User: The surface this antibody Fv covers is one face of a small RNA-binding domain: strand residues, parts of two helices and several glycine-containing loops. The target is an RNA-binding S4 domain-containing protein from Eubacteriales.
Target sequence: MKQQISIDTPFIRLCDLLKYSGAAETGGQAKLVIQSGEVLVNGEVCTMRGKKLYHGDVAAYGGAEYEVCAPSSGSPAPEDPDTAAQPNTPHAGT
Starting binder, heavy chain (HC) and light chain (LC): VH: QVQLVESGPGLVQPSQSLSITCTVSGFSLTRNAVHWVRQSPGKGLEWLGVIFVNGKTEYNAAFISRLSITKDNSKSQVFFKMNSLQPNDTAVYYCDRMDGLKYALDYWGQGTLVTVSA VL: DVLMTQSPLSLPVSLGDQASISCRSSQTLSDKYGNNYLEWYLQKPGQSPKLLIYKVSERDYGVPDRFSGSGSGTDFTLKISRVEAEDLGVYYCFQSLHNPATFGGGTKLEIK

Co-folded model of the target and the binder:
Amino acid sequence: MKQQISIDTPFIRLCDLLKYSGAAETGGQAKLVIQSGEVLVNGEVCTMRGKKLYHGDVAAYGGAEYEVCAPSSGSPAPEDPDTAAQPNTPHAGT
Amino acid sequence: QVQLVESGPGLVQPSQSLSITCTVSGFSLTRNAVHWVRQSPGKGLEWLGVIFVNGKTEYNAAFISRLSITKDNSKSQVFFKMNSLQPNDTAVYYCDRMDGLKYALDYWGQGTLVTVSA
Amino acid sequence: DVLMTQSPLSLPVSLGDQASISCRSSQTLSDKYGNNYLEWYLQKPGQSPKLLIYKVSERDYGVPDRFSGSGSGTDFTLKISRVEAEDLGVYYCFQSLHNPATFGGGTKLEIK
Repeated sequence: MKQQISIDTPFIRLCDLLKYSGAAETGGQAKLVIQSGEVLVNGEVCTMRGKKLYHGDVAAYGGAEYEVCAPSSGSPAPEDPDTAAQPNTPHAGT
Repeated sequence: QVQLVESGPGLVQPSQSLSITCTVSGFSLTRNAVHWVRQSPGKGLEWLGVIFVNGKTEYNAAFISRLSITKDNSKSQVFFKMNSLQPNDTAVYYCDRMDGLKYALDYWGQGTLVTVSA
Repeated sequence: DVLMTQSPLSLPVSLGDQASISCRSSQTLSDKYGNNYLEWYLQKPGQSPKLLIYKVSERDYGVPDRFSGSGSGTDFTLKISRVEAEDLGVYYCFQSLHNPATFGGGTKLEIK
């Protein structure tokens, strides 16, 4: 069963997705469960807490799946990683 | 050693509410979802709902109007409440651990029999 | 709802026989990555169900290798290569990919 997680940016890092979804209460818990191999990304174990997840990517932990729902950019997904949210960048907030 | 234990009332009068406490040990409710399943002669095994690690729930649509699942992570307890019981709700009720890598109910409680008088 | 249809409903065997149990789903049990999710549980008399097989073919810890699962999409099979007395009971297939999660009606494995 899948929970859809809406984000305002093109991507979210795996550790942040776990915190944002409430699947992990703290960053330390997120790090622990990722590095111990308890988290899947798109069906495969992922131990990279900084793994970028884009629209349609799915993280799985604790018997639930968390699907990233990102705003449409109107163009092909950029290869340029967004390492920090820009404070003045407009977001599709719906 | 993972264990789940259901504690319920046994006998319930028609139209009353059912409350069952699932006490877990050997794992944390912050790491595993807990599912609820019942078993009756007339309908076999029926999935009722789930509470996820983040506290969100999903319910079988047939029960959603009268079912509430909550938990207290610090007490290692999951709470099952179902309203408006009728005789056909007579069943053994189980709480089950969902393993996050297997995606399977790898541990079941012993179950608690709930009888709704006719 | 996804209907899970098991056959046969009752399977009488002699000890040492091979047994085969079918489960069919009314919808695909494949996710968008091609992974299939179907589980098998055994319930012995007076006990709770216990997990045998997950993800179609993976044996749970401690399950003997005489149990094997196969299938994909909507058609799944559990095989027991040499039935032992401890294998007797009711077998259930289960899916939780779709809400509501649903069980098969059960197959009773019993001695002739």
What holds the two together at the start?

Expert: On the target, the covered face mixes acids (E38, E65, E67), greasy side chains (M1, L40, V58) and glycines (G22, G62, G63). HC R31, in CDR-H1, forms a salt bridge with E38. HC F52 and E58, in CDR-H2, pack on M1, and HC L101, in CDR-H3, packs on E38 and L40. In CDR-L1, LC K32 pairs with E67 and LC Y33 hydrogen-bonds to N42. No lab measurement stands behind any of this: the structures and the binding effects are all computer predictions. Numbering is sequential along each chain.

User: The first candidate has four mutations: HC V to L at position 53, HC E to Q at position 58, HC G to Q at position 100 and LC Y to F at position 33. Is it an upgrade over the starting design for binding?

Expert: No, it's predicted to be a sideways move, so the start remains the running best. L53 keeps V53's contact with the target's A23 and adds Y61 and G62. Q58 trades packing on M1 for a hydrogen bond to K2's backbone, and Q100 packs on G62. F33 loses the hydrogen bond to N42 but reaches V58. Gains and losses may cancel, though the contacts can't say which mutation does what.

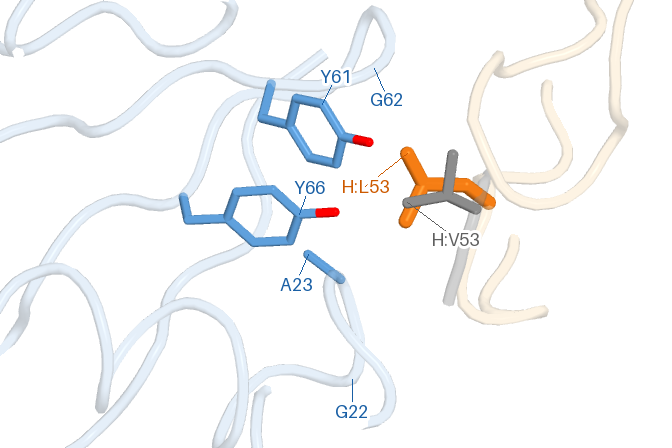
V to L at HC position 53, with the old side chain in gray, the new one in orange and the target's G22, A23, Y61, G62 and Y66 in blue. These views use one predicted model apiece and draw its polar contacts as dashes; a bond that most other predictions lack is treated as absent in the text.

User: Back to the start, then. Identify the impact of Y to K at LC position 37 on the binding strength of this binder.

Expert: Predicted binding strength increases, and K37 is carried forward. This CDR-L1 residue has no steady target contact as Y37. As K37 it forms a salt bridge with the target's E65. The likely reason is charge: a lysine can pair with an acid where a neutral tyrosine can't.

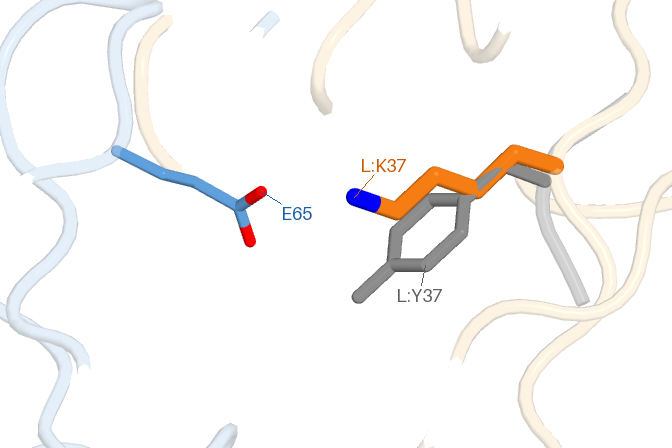
Y to K at LC position 37, beside the target's E65.

User: With K37 in place, if we make R to T at HC position 31, do we lose affinity?

Expert: Yes, predicted affinity falls, and R31 stays. R31 forms the salt bridge with the target's E38, while T31 only grazes Y61 and G62. Nearby, HC T30's backbone hydrogen bond to Y61 and HC V53's packing on Y61 also disappear. Threonine carries no charge, so E38 is probably left without its partner.

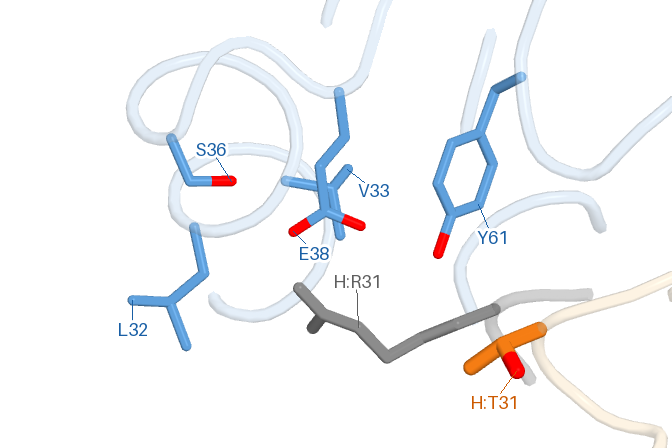
R to T at HC position 31, near the target's L32, V33, S36, E38 and Y61.

User: Next, a candidate with HC R to Y at position 31, HC L to Y at position 101, HC Y to F at position 103 and LC S to N at position 96. Does it help or hurt?

Expert: It hurts, by a wide margin in the prediction, and the running best is unchanged. Before the change, R31 pairs with the target's E38, L101 packs on E38 and L40, and Y103 packs on A60, G63 and A64 and hydrogen-bonds to A64's backbone. LC S96 sits at the edge of M1. The model can't place the new version reliably, so there are no contacts to explain the drop or to single out one mutation.

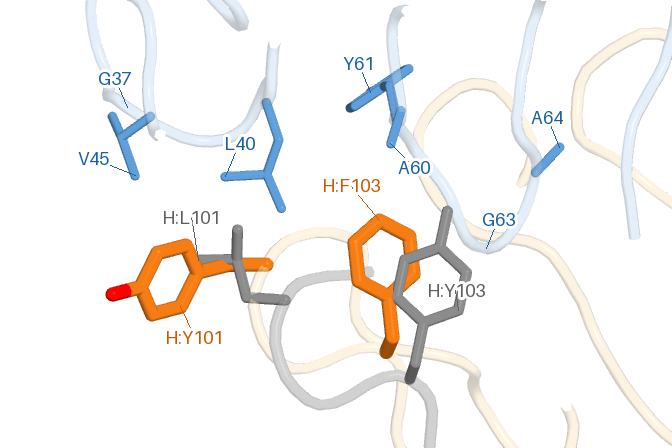
L to Y at HC position 101 and Y to F at HC position 103, near the target's G37, L40, V45, A60, Y61, G63 and A64.

User: Now E to Q at HC position 58 with Y to F at LC position 33, both on the K37 design. Does this variant weaken or strengthen the association of the binder with the target?

Expert: It strengthens it, by a large predicted margin, so Q58 and F33 join K37 in the running best. Q58 keeps E58's packing on the target's M1 and adds a hydrogen bond to K2's backbone. F33 gives up Y33's hydrogen bond to N42 but still packs there and adds V58, a greasy neighbor that plausibly suits a ring without a hydroxyl. The gain comes despite losing two contacts with Y61, from HC T30 and V53. The pair is tested together, so neither mutation can claim the credit.

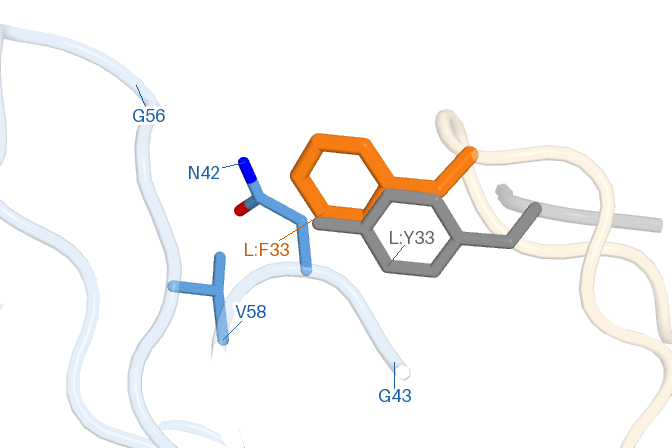
Y to F at LC position 33, near the target's N42, G43, G56 and V58.

User: If you can, please tell me: with HC K to Y at position 56, D to S at position 99, G to P at position 100 and L to I at position 101, does the binder become less sticky toward the target?

Expert: Yes, far less sticky by prediction, and none of the four is kept. Y56 swaps a light touch on the target's Q3 for packing on P90, and P100 packs on G62. S99 merely brushes G63, as D99 does. But I101 has no steady contact where L101 packs on E38 and L40, and HC A33 loses its backbone hydrogen bond with G62. Those losses may outweigh the new packing, but the four can't be separated.

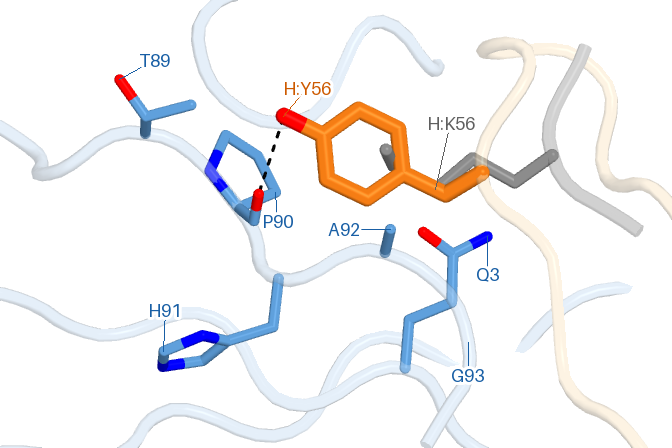
K to Y at HC position 56, near the target's Q3, T89, P90, H91, A92 and G93.

User: Is G to D at HC position 100, by itself, an upgrade over the running best for binding?

Expert: No, it's a predicted downgrade, and G100 remains. G100 lies in CDR-H3, lightly touching the target's G62 and G63. D100 packs on G62, but it also brings a negative charge close to E38. Repulsion between the two acids is the likely cost.

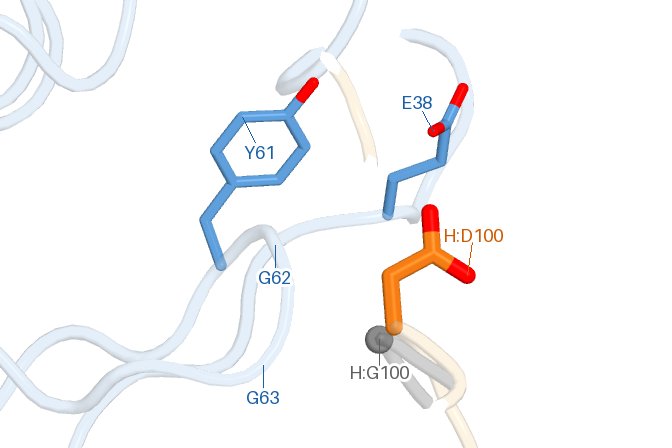
G to D at HC position 100, near the target's E38, Y61, G62 and G63.

User: Identify the impact of K to R at position 32 plus F to V at position 33, both in the LC, on the binding strength of this binder.

Expert: Predicted binding strength decreases sharply, so K32 and F33 stay. R32 keeps the salt bridge with the target's E67 but loses K32's hydrogen bond to G56's backbone. V33 still packs on N42 but no longer on V58, perhaps because it is smaller than phenylalanine. The two changes come together, so their shares of the loss are unknown.

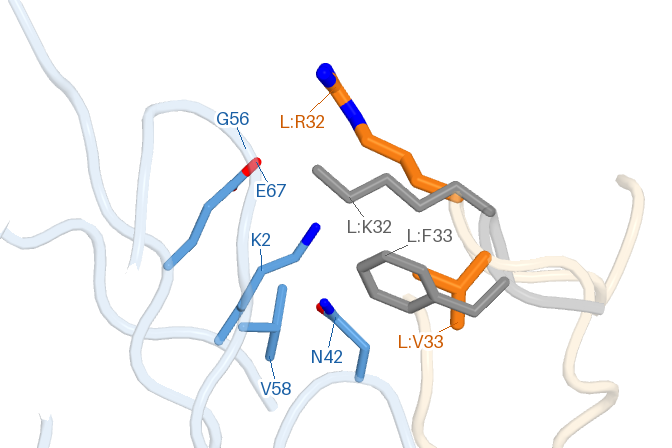
K to R at LC position 32 and F to V at LC position 33, near the target's K2, N42, G56, V58 and E67.

User: If we make F to L at HC position 52, do we lose affinity?

Expert: No, predicted affinity is about the same, and F52 stays in the running best. L52 still packs on the target's Q3 and A64 but lets go of M1, which HC V50 picks up. HC Y103 also exchanges a hydrogen bond to Y61's backbone for one to M1's. Leucine is greasy too, so this spot seems to tolerate either.

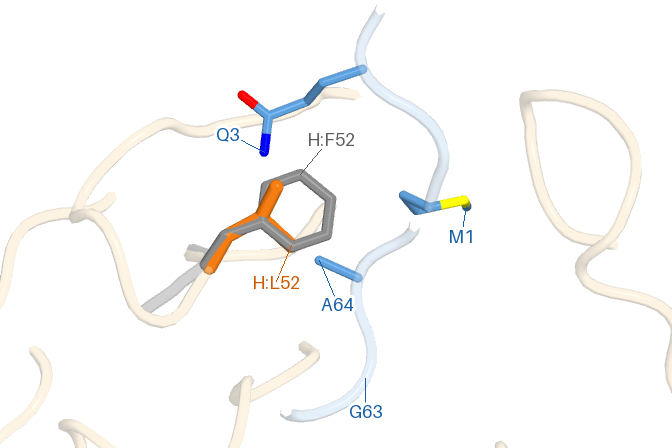
F to L at HC position 52, near the target's M1, Q3, G63 and A64.

User: Does L to Y at LC position 97 help or hurt?

Expert: Neither, according to the prediction, and L97 stays. Neither side chain at this CDR-L3 position makes a steady contact with the target, which fits the flat result.

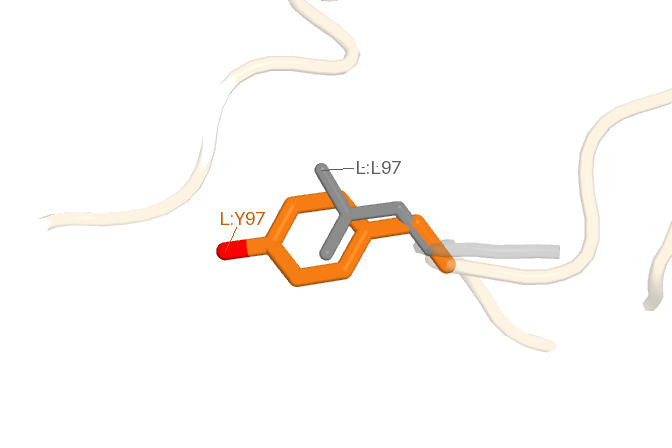
L to Y at LC position 97, with no target residue close enough to be drawn.

User: Does W at LC position 32, replacing K, weaken or strengthen the association of the binder with the target?

Expert: It weakens it severely in the prediction, so K32 stays. K32 pairs with the target's E67 and hydrogen-bonds to G56's backbone. W32 keeps neither and just skims N42, while HC L101 loses its packing on E38. Tryptophan is large but uncharged, so it probably can't replace what lysine offers E67.

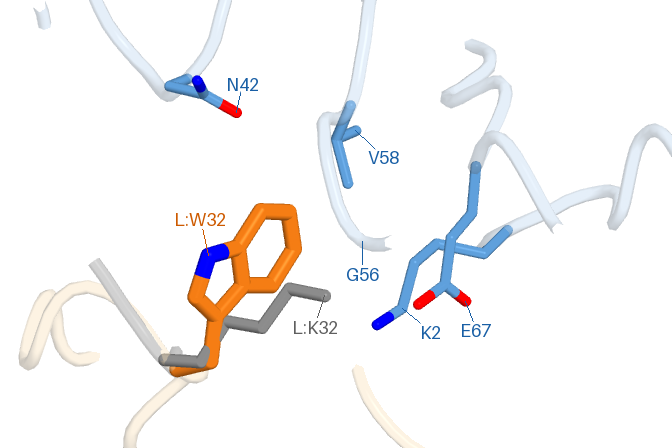
K to W at LC position 32, near the target's K2, N42, G56, V58 and E67.

User: With A to L at LC position 101, does the binder become less sticky toward the target?

Expert: No, it's about equally sticky by prediction, and A101 stays. The larger L101 in CDR-L3 packs on the target's M1, which A101 hardly reaches. Meanwhile HC Y103 gains E65 and a hydrogen bond to M1's backbone but loses A60 and its bond to Y61's backbone. The extra packing seems to be offset by that reshuffling.

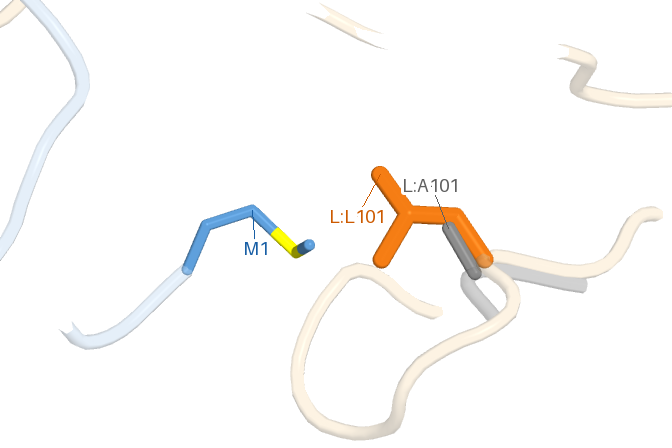
A to L at LC position 101, beside the target's M1.

User: The next candidate combines HC Q to Y at position 58, HC D to S at position 99, LC D to S at position 31 and LC F to N at position 33. Is it an upgrade over the running best?

Expert: No, it's a steep predicted downgrade, and all four are dropped. Y58 actually gains contacts, packing on the target's M1, K2 and Q3 and bonding to the backbones of K2 and Q3. S31 removes a negative charge near E65, and S99 touches G63 as lightly as D99 does. On the losing side, N33 bonds to N42's backbone but gives up V58, and HC F52 loses M1. Polar asparagine may suit V58 poorly, but the contacts don't fully explain so large a drop.

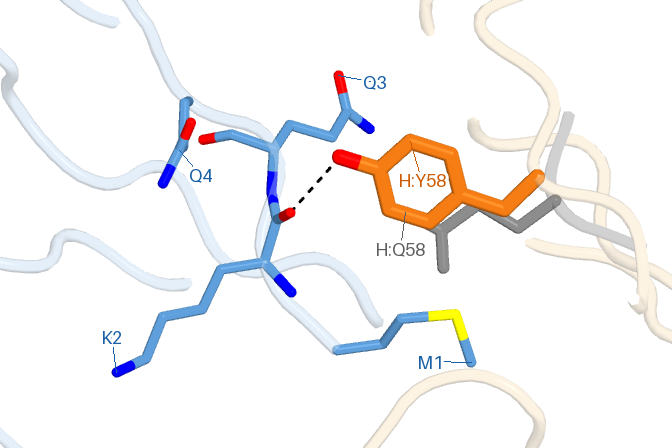
Q to Y at HC position 58, near the target's M1, K2, Q3 and Q4.

User: Identify the impact of HC F to L at position 52, HC M to F at position 98, HC G to D at position 100 and LC L to Y at position 97, taken together, on binding strength.

Expert: Predicted binding strength increases, and all four are carried forward. The binder settles into a shifted pose. L52 packs on the target's M1, G63 and A64, and F98 stays on G63 as M98 did. D100 now hydrogen-bonds to the backbones of G62 and G63, with no clash with E38 noted, and Y97 packs on K2. Some bonds go, including HC N54's to Q3 and Q58's to K2's backbone. L52, D100 and Y97 bring no gain singly, so the new pose may be what makes them useful. F98 is not tested alone.

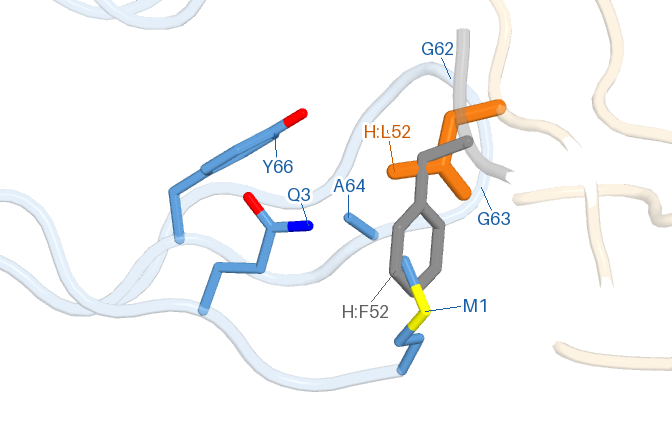
F to L at HC position 52, near the target's M1, Q3, G62, G63, A64 and Y66.

User: On that new running best, if we make HC R to F at position 31, L to M at position 52, F to E at position 98 and Y to F at position 103, do we lose affinity?

Expert: Yes, predicted affinity falls far, and the running best stands. In it, R31 pairs with the target's E38 and packs on V33, L52 packs on M1, G63 and A64, F98 packs on G63, and Y103 packs on E65 and bonds to M1's backbone. The model finds no dependable placement for the new side chains, so the contacts can't assign blame.

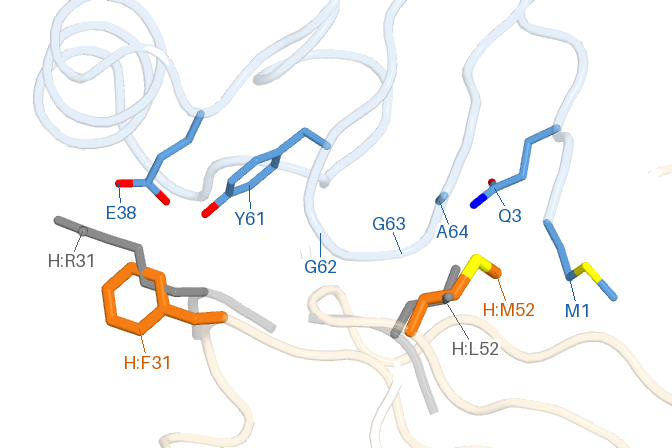
R to F at HC position 31 and L to M at HC position 52, near the target's M1, Q3, E38, Y61, G62, G63 and A64.

User: Which design comes out best overall, and what does it carry?

Expert: The best is the one with K37, F33 and Y97 in the LC and Q58, L52, F98 and D100 in the HC. It is predicted to bind far more strongly than the start.
Final design: VH: QVQLVESGPGLVQPSQSLSITCTVSGFSLTRNAVHWVRQSPGKGLEWLGVILVNGKTQYNAAFISRLSITKDNSKSQVFFKMNSLQPNDTAVYYCDRFDDLKYALDYWGQGTLVTVSA VL: DVLMTQSPLSLPVSLGDQASISCRSSQTLSDKFGNNKLEWYLQKPGQSPKLLIYKVSERDYGVPDRFSGSGSGTDFTLKISRVEAEDLGVYYCFQSYHNPATFGGGTKLEIK

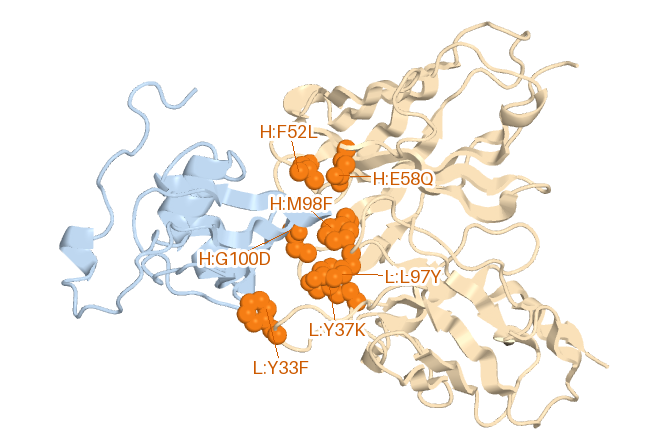
The whole final complex, with the target in pale blue, the binder in pale orange and the side chains that differ from the start as orange spheres.

User: So what does this target want from a binder?

Expert: The predictions favor positive charge facing its acids: HC R31 for E38, LC K32 for E67 and LC K37 for E65. Losing the charge at R31 or K32 is costly even as a single mutation, and arginine is no proven stand-in for K32. LC position 33 favors a greasy aromatic ring beside N42 and V58; valine and asparagine appear only in losing combinations. HC L101 is worth keeping over E38 and L40, with the same caveat.

Around M1, HC position 52 accepts phenylalanine or leucine, and glutamine at HC position 58 appears in the strongest designs. By the target's glycines, HC D100 depends on its setting: it hurts alone but belongs to the best combination, alongside F98. What to avoid is an acid near E38 without compensating bonds, an uncharged residue in place of R31 or K32, and the assumption that more contacts always mean tighter predicted binding.